Interviewer: We have an 86-residue minibinder against a CinA C-terminal domain-containing protein from Sphingopyxis.

The target sequence: MSSDPIGARLAELAGRVADGDIRFATAESCTGGQLAAALAGHSALGSHLERGYVVYSVDAKCEMLGISRALAERSQGVGTSVTAALAEAALDKSRADVAIAITGFCGPQEDDEEVGLVHLACAVHGRGILSRTCHFGEIGRRAVLDVAVAEALTMLCEAVPNATVAD

The starting design: GMDVLDALEAIYKELGLEFPETTFERKKFKNEKYLFIIEAPEGKLPIPGSELKEYIVTVIDKKTAEKRKFLVYEDENGNVRVEELN

In silico complex, binder last:
Amino acid sequence: MSSDPIGARLAELAGRVADGDIRFATAESCTGGQLAAALAGHSALGSHLERGYVVYSVDAKCEMLGISRALAERSQGVGTSVTAALAEAALDKSRADVAIAITGFCGPQEDDEEVGLVHLACAVHGRGILSRTCHFGEIGRRAVLDVAVAEALTMLCEAVPNATVAD
Amino acid sequence: GMDVLDALEAIYKELGLEFPETTFERKKFKNEKYLFIIEAPEGKLPIPGSELKEYIVTVIDKKTAEKRKFLVYEDENGNVRVEELN
């Protein structure tokens, strides 16, 4: 059993992409680029990262990825809908085959926000946007960020069952 | 079972939208009006190549953020059905 879930997921993803040239894009809010950094830092995965977007603010989401202001402001840049829109935009505005997006409440939280709530979305050409919501709870900001990255890597592993280039 | 693409096609038909017949055409003609969010039943992952009996599909108007939610399921005869959820 690994005590490094990010490392374990990176190793699994590296195995899945070994026979192909699949390309990833990321769109990160609360994780601040940590998913892209994890991919770039792995010797077998760095060449598979086509690009990463860090879109922490509502303005950044709208300006960099073209998210409608109505959609981005609806939940102050966090939620299932905005996360799905970020993944789609990251896929559309890149040369990637798969895009993954993360938003969430890693802390500090507003009074009515659920601590540890993280939204993930994975966009694959021709498949729409696949969504997952995670409820990690009050495990501390650093821990929430780590498990969010690990879960995003899990979704990437599952999105790459065959290492065949789609285009 | 049905995969994610089958569920997406069923929603396009329910909404009176033309669904591209090939994956490559869909890459060229993204939907400018709607966002389609696909979720599997609790405990399952809505991944490419899965064959599930049902999916939840949320359709978002990109300009207004208005949403409609649908259950897409396979009946006992293998026919795909769509029901809007409230």

How does the binder sit?

Designer: Every structure and binding outcome here is computed, with no experimental measurement behind it. The binder's first strand pairs with a target strand through backbone hydrogen bonds to target Ile129 and Ser131. Binder Leu35 and Ile37 rest on the target helix around Ala84, while binder Lys30 and Lys62 form salt bridges with target Asp92 and Glu88, respectively.

Interviewer: Take Arg26 to Lys, in the binder's second helix. Does that variant bind better or worse than the start?

Designer: Worse; predicted binding drops. Arginine lies against target Gly126 and hydrogen-bonds to its backbone. Lysine keeps the charge, so arginine's longer reach or forked tip may matter, but the variant cannot be placed reliably enough to tell.

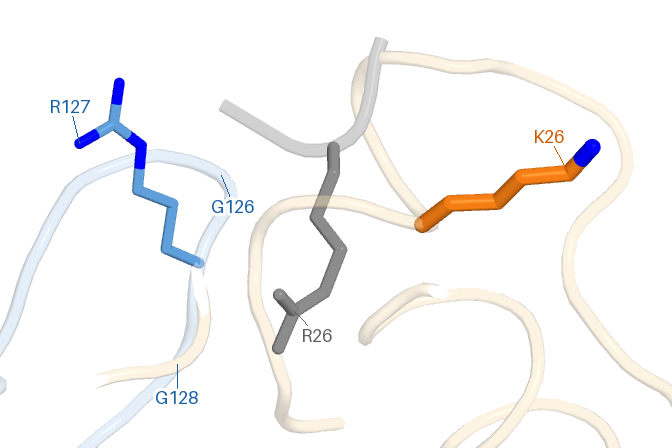
Arg26 to Lys, with the old side chain gray, the new one orange, and target Gly126, Arg127 and Gly128 blue. Each close-up shows one of several predicted models, with close polar atoms joined by dashes; only those that persist from model to model count as bonds in the text.

Interviewer: With Leu35 to Lys and Ile38 to Gln, both in the first strand, would the binder hold on more firmly?

Designer: No, far less firmly, by prediction. Leu35 touches target Ala84, Ala85, Glu88 and Ile129, while Ile38 pairs with the target strand and meets its Leu130. The variant has no dependable modelled position. Polar side chains probably suit these largely nonpolar patches poorly, though neither mutation can be blamed alone.

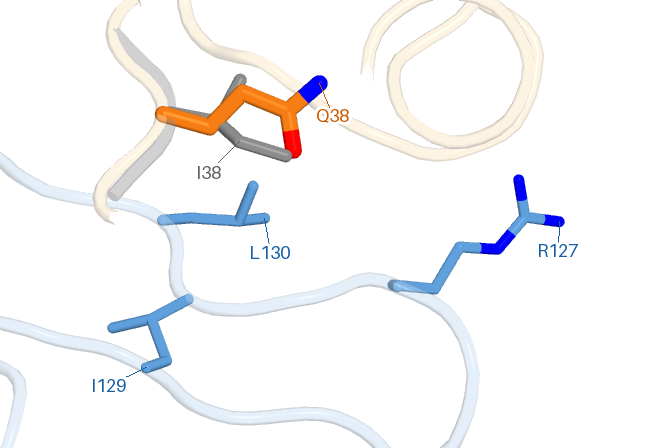
Ile38 to Gln, overlaid on the earlier pose, beside target Arg127, Ile129 and Leu130.

Interviewer: Say we put Lys67 to Glu into the third strand. Gain, loss, or no real change?

Designer: A predicted gain. Lysine has no consistent target partner, and glutamate only grazes target Ser81. Target Arg74 is nearby, so a negative charge plausibly fits better than a positive one. This becomes the best design so far, and Glu67 carries forward.

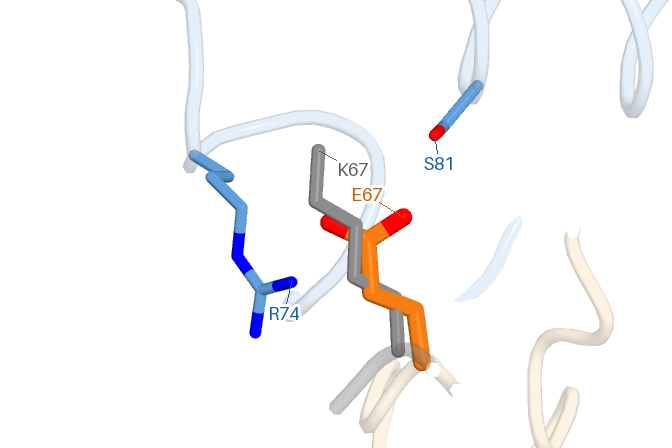
Lys67 to Glu, with target Arg74 and Ser81.

Interviewer: Does Lys27 to Val, in the second helix, cost us anything against that design?

Designer: Yes, predicted binding is weaker. Lysine leans on target His125, which valine hardly reaches. That suggests the position needs a long side chain, and Lys27 stays.

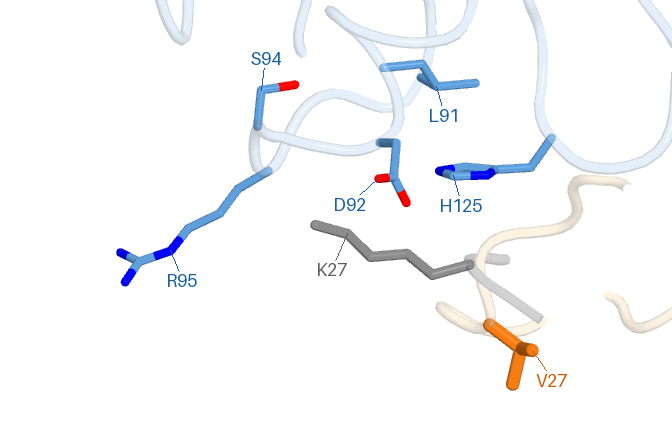
Lys27 to Val, near target Asp92, Arg95 and His125.

Interviewer: Suppose Lys30 to Thr were present, in the loop after that helix. Would this be a poorer binder?

Designer: Yes, a far poorer one in the predictions. Lysine lies against target Asp92 and forms a salt bridge with it. Short, neutral threonine cannot supply that bridge, which is the likely cause, although the variant's placement is uncertain.

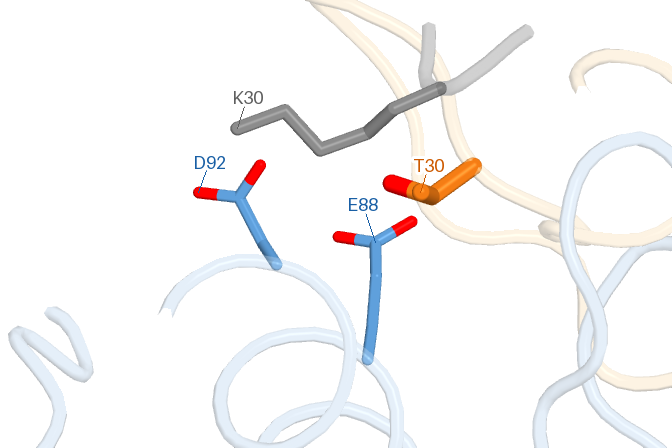
Lys30 to Thr, overlaid on the earlier pose, with target Glu88 and Asp92.

Interviewer: Would Lys27 to Arg compromise the hold?

Designer: Unlikely; the predicted hold stays about the same. Arginine rests on target His125 as lysine does, consistent with length mattering here. Nearby, binder Arg26 settles against target Gly126 while binder Phe29 leaves it. With no clear benefit, Lys27 remains.

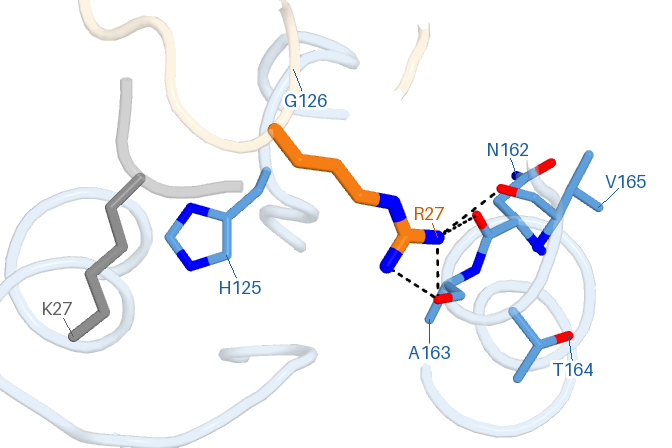
Lys27 to Arg, with the old binder overlaid on the new pose, near target His125, Gly126 and Asn162.

Interviewer: Does Pro48 to Val, in the loop after the first strand, bind better or worse than the best design so far?

Designer: Neither; it is predicted to be about the same. Proline touches target Arg127 and Leu130, and valine keeps only Arg127. Neither the rigid ring nor its contact with Leu130 seems essential, but the mutation isn't kept.

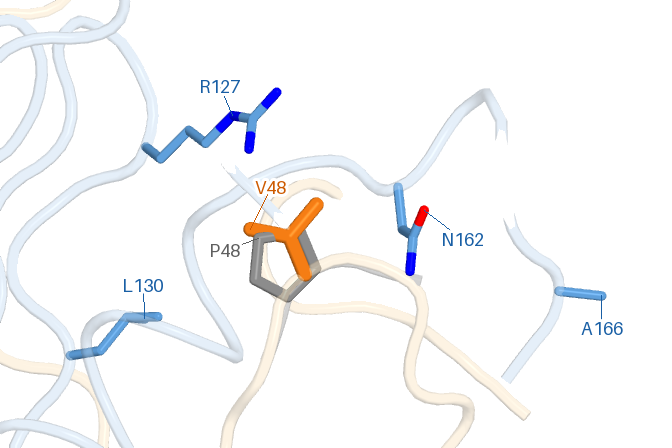
Pro48 to Val, with target Arg127, Leu130, Asn162 and Ala166.

Interviewer: With Phe36 to Asp in the first strand, would the binder hold on more firmly?

Designer: No, about as firmly as before, as modelled. This residue bonds to target Ile129 backbone to backbone, and aspartate preserves that bond, which probably explains why so different a side chain is tolerated. Binder Phe29 loses its contact with target Gly126 at no evident cost. Phe36 stays.

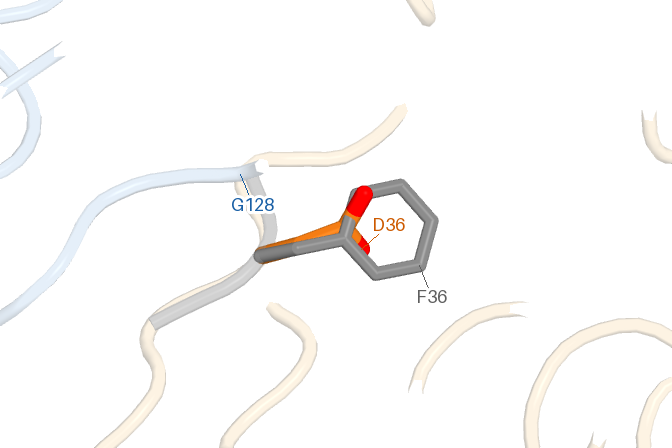
Phe36 to Asp, beside target Gly128.

Interviewer: Say we combine Leu45 to Phe and Pro48 to Ser, which share a loop. Gain, loss, or no real change?

Designer: No real change in predicted binding. Position 45 trades target Arg132 for Glu158. Serine only brushes target Arg127, giving up proline's contact with target Leu130, and binder Ile47 comes away from Glu158. The loop may be adaptable, or the effects may cancel. Neither mutation carries forward.

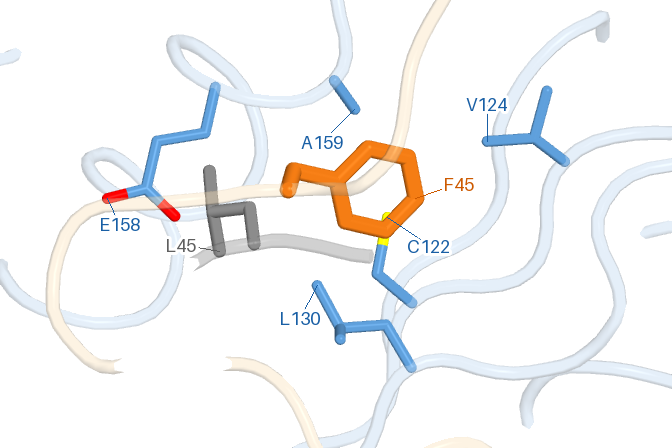
Leu45 to Phe, with the old binder overlaid on the new pose, near target Leu130, Glu158 and Ala159.

Interviewer: Does Ile38 to Lys cost us anything?

Designer: Yes, computed binding falls. The backbone bonds to target Ile129 and Ser131 survive, and lysine adds a hydrogen bond to the backbone of target Arg127. But both this position and binder Pro48 lose target Leu130, and binder Ile47 loses target Glu158. The new bond apparently cannot repay the lost nonpolar packing.

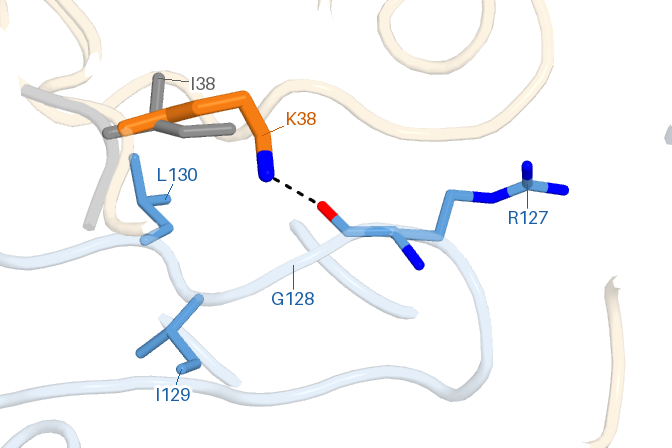
Ile38 to Lys, with target Arg127, Gly128, Ile129 and Leu130.

Interviewer: Suppose we had Ile37 to Glu in the first strand and Lys62 to Arg in a loop. A poorer binder?

Designer: Yes, it is predicted to be poorer. Glutamate keeps isoleucine's contacts with target Thr80 and Ala84, loses Ser81 and gains a hydrogen bond to Ser131. Arginine preserves lysine's backbone hydrogen bond to target Ser68 and its bridge to Glu88. Elsewhere, binder Phe29 and Lys30 lose packing against target Gly126 and Asp92. Partly burying a charge at 37 may be the cost, but the pair doesn't isolate it.

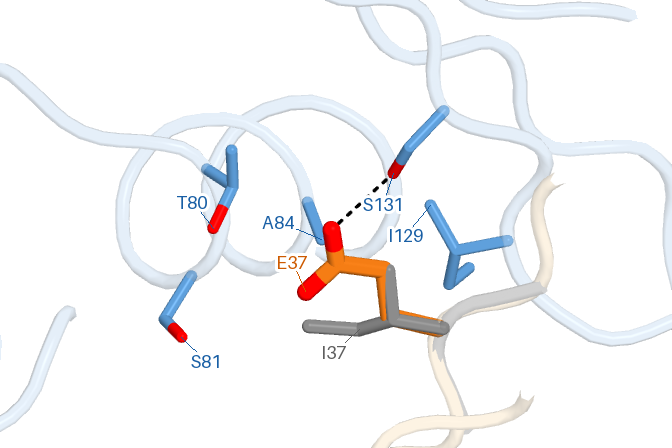
Ile37 to Glu, among target Thr80, Ser81, Ala84, Ile129 and Ser131.

Interviewer: Would Phe24 to Arg in the second helix, with Ile60 to Val in the second strand, compromise the hold?

Designer: Unlikely; the hold is expected to tighten. Phe24 has no regular target contact, whereas arginine just reaches Asp167, the last residue of the target chain. Binder Thr23 gains a backbone hydrogen bond to that aspartate, and binder Arg26 a salt bridge. Valine touches target Ser81 as isoleucine does. The new polar contacts may help, but neither mutation can take sole credit. Both join Glu67 in the best design so far.

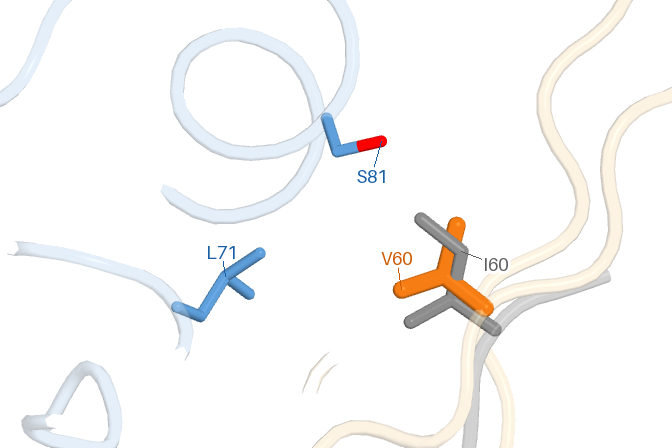
Ile60 to Val, with target Leu71 and Ser81.

Interviewer: Now Ile38 to Phe, with Ala65 to Tyr in the third strand. Better or worse than that design?

Designer: Worse; modelled binding drops. Phenylalanine keeps the strand pairing but meets target Gly128 instead of Leu130. Tyrosine retains alanine's contacts with target Ala70, Leu71 and Arg74 and adds a hydrogen bond to Ser68. Meanwhile, binder Val4 and Leu8 lose target Leu130 and Arg127. A ring at 38 may disturb that cluster, though tyrosine could contribute too.

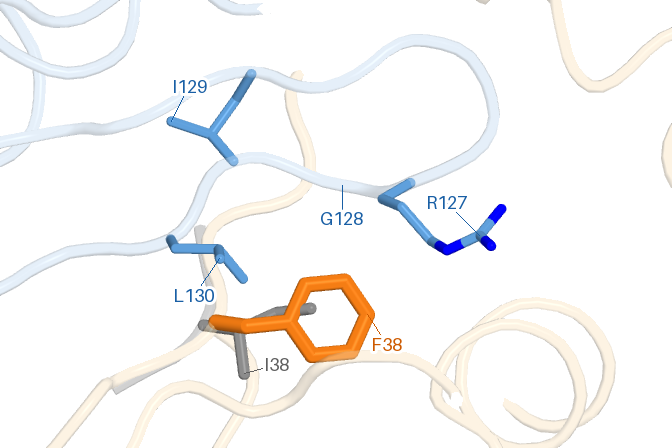
Ile38 to Phe, beside target Arg127, Gly128, Ile129 and Leu130.

Interviewer: With Leu35 to Val, would the binder hold on more firmly?

Designer: No, less firmly, according to the prediction. In the best design so far, leucine spans target Ala85, Glu88 and Ile129, while valine reaches only Ala84 and Ala85. It is still nonpolar, but seems too short to link the target's helix and strand.

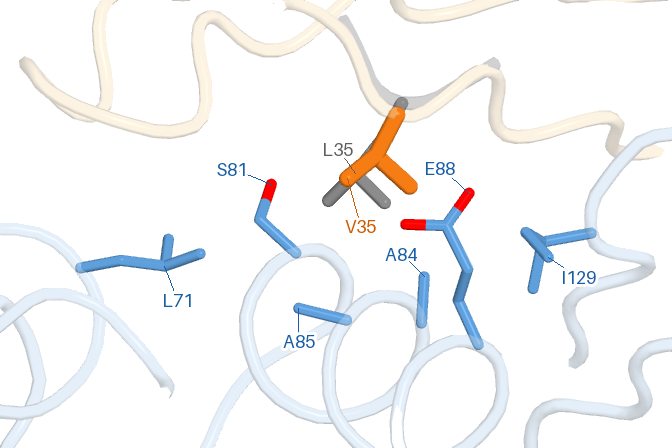
Leu35 to Val, with target Ala84, Ala85, Glu88 and Ile129.

Interviewer: Say we introduce Ile37 to Met. Gain, loss, or no real change?

Designer: A large predicted loss. Both side chains touch target Thr80, Ser81 and Ala84, so the local contacts don't explain it. Farther off, binder Thr23 loses its bonds to target Asp167, and binder Val4 moves from target Leu130 to Arg127. Isoleucine branches near the backbone and may brace the strand better than flexible methionine, but that is conjecture.

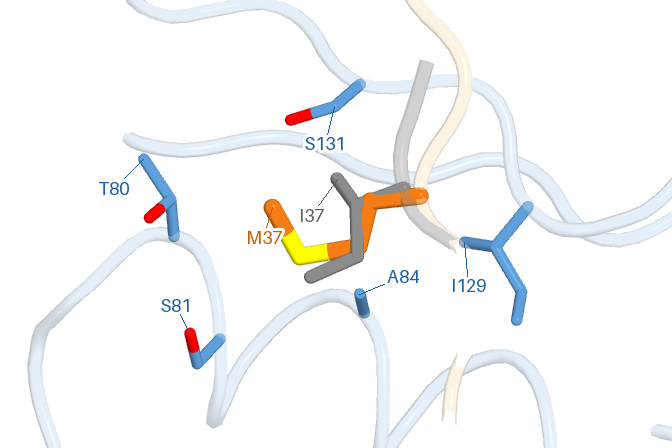
Ile37 to Met, among target Thr80, Ser81, Ala84, Ile129 and Ser131.

Interviewer: Does Lys30 to Glu cost us anything?

Designer: Yes, a great deal of predicted binding. The bridge to target Asp92 disappears, and glutamate finds no lasting partner. The binder shifts, with its Val4, Leu5 and Leu8 losing their contacts at target Leu130 and Arg127. Like charges may repel, but neutral threonine also fares badly, so the missing positive charge is the likely common cause.

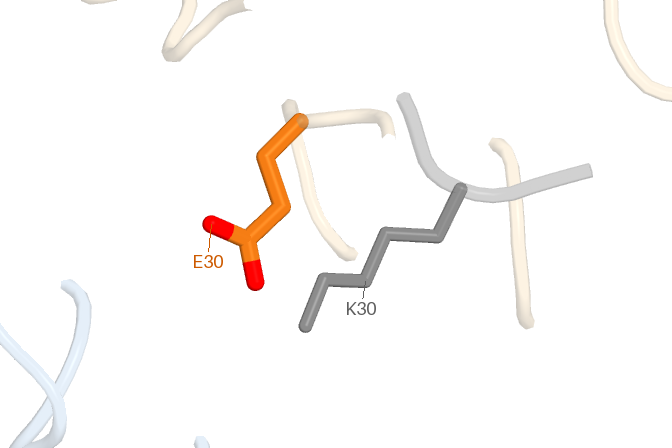
Lys30 to Glu, with the old binder overlaid on the new pose.

Interviewer: Suppose Leu45 to Tyr were present. Would this be a poorer binder?

Designer: No, a better one, by prediction, and Tyr45 is kept. Leucine touches target Arg132 and Glu158, while tyrosine touches only Arg132. An aromatic ring can lie favorably against arginine, but the contacts alone don't account for the gain. Phenylalanine here appears only alongside Pro48 to Ser, so its unchanged outcome cannot show whether the hydroxyl matters.

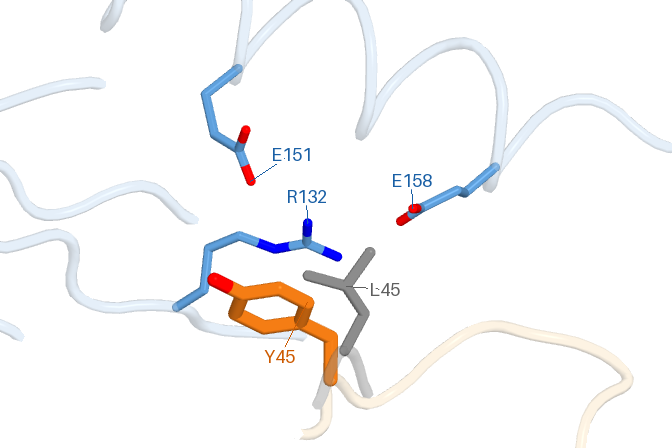
Leu45 to Tyr, with target Arg132, Glu151 and Glu158.

Interviewer: Which design ranks best overall?

Designer: The one carrying Lys67 to Glu, Phe24 to Arg, Ile60 to Val and Leu45 to Tyr. It is predicted to bind far better than the start, and its interface is modelled with confidence.

Its sequence: GMDVLDALEAIYKELGLEFPETTRERKKFKNEKYLFIIEAPEGKYPIPGSELKEYIVTVVDKKTAEERKFLVYEDENGNVRVEELN

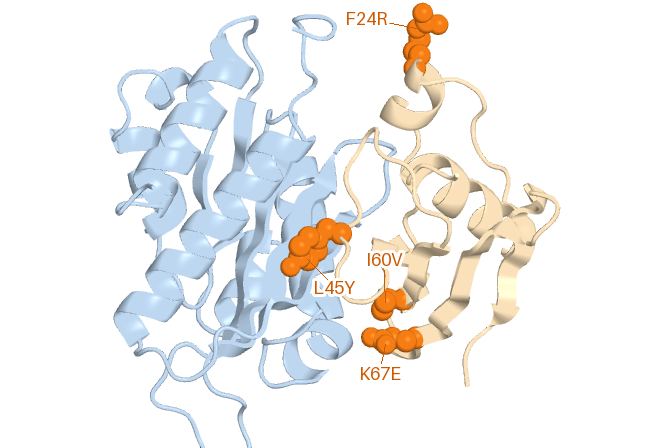
The final complex, with the target pale blue, the binder pale orange, and side chains that differ from the start as orange spheres.

Interviewer: So what does this target want from a binder?

Designer: The predictions favor a strand paired with target Ile129 and Ser131, carrying closely fitted nonpolar side chains: leucine at 35 and isoleucine at 37 against the target helix, and isoleucine at 38 against target Leu130. Around it they favor complementary charges, notably binder Lys30 at target Asp92. In the final model, binder Lys62 also bridges to target Glu88, and binder Glu67 to target Arg74.

They also prefer binder Arg26, a long side chain at 27 against target His125, and Tyr45 against target Arg132. Binder Arg24 and Val60 are supported only as a pair, and the contacts with target Asp167 are absent from the final interface. Binder positions 36 and 48 tolerate the substitutions tried.

The predictions argue against removing the positive charge at 30, shortening 27 or 35, or trading nonpolar packing at 38 for a hydrogen bond. Even mild swaps at 35 and 37 deserve caution, since shape seems to matter there as well as hydrophobicity.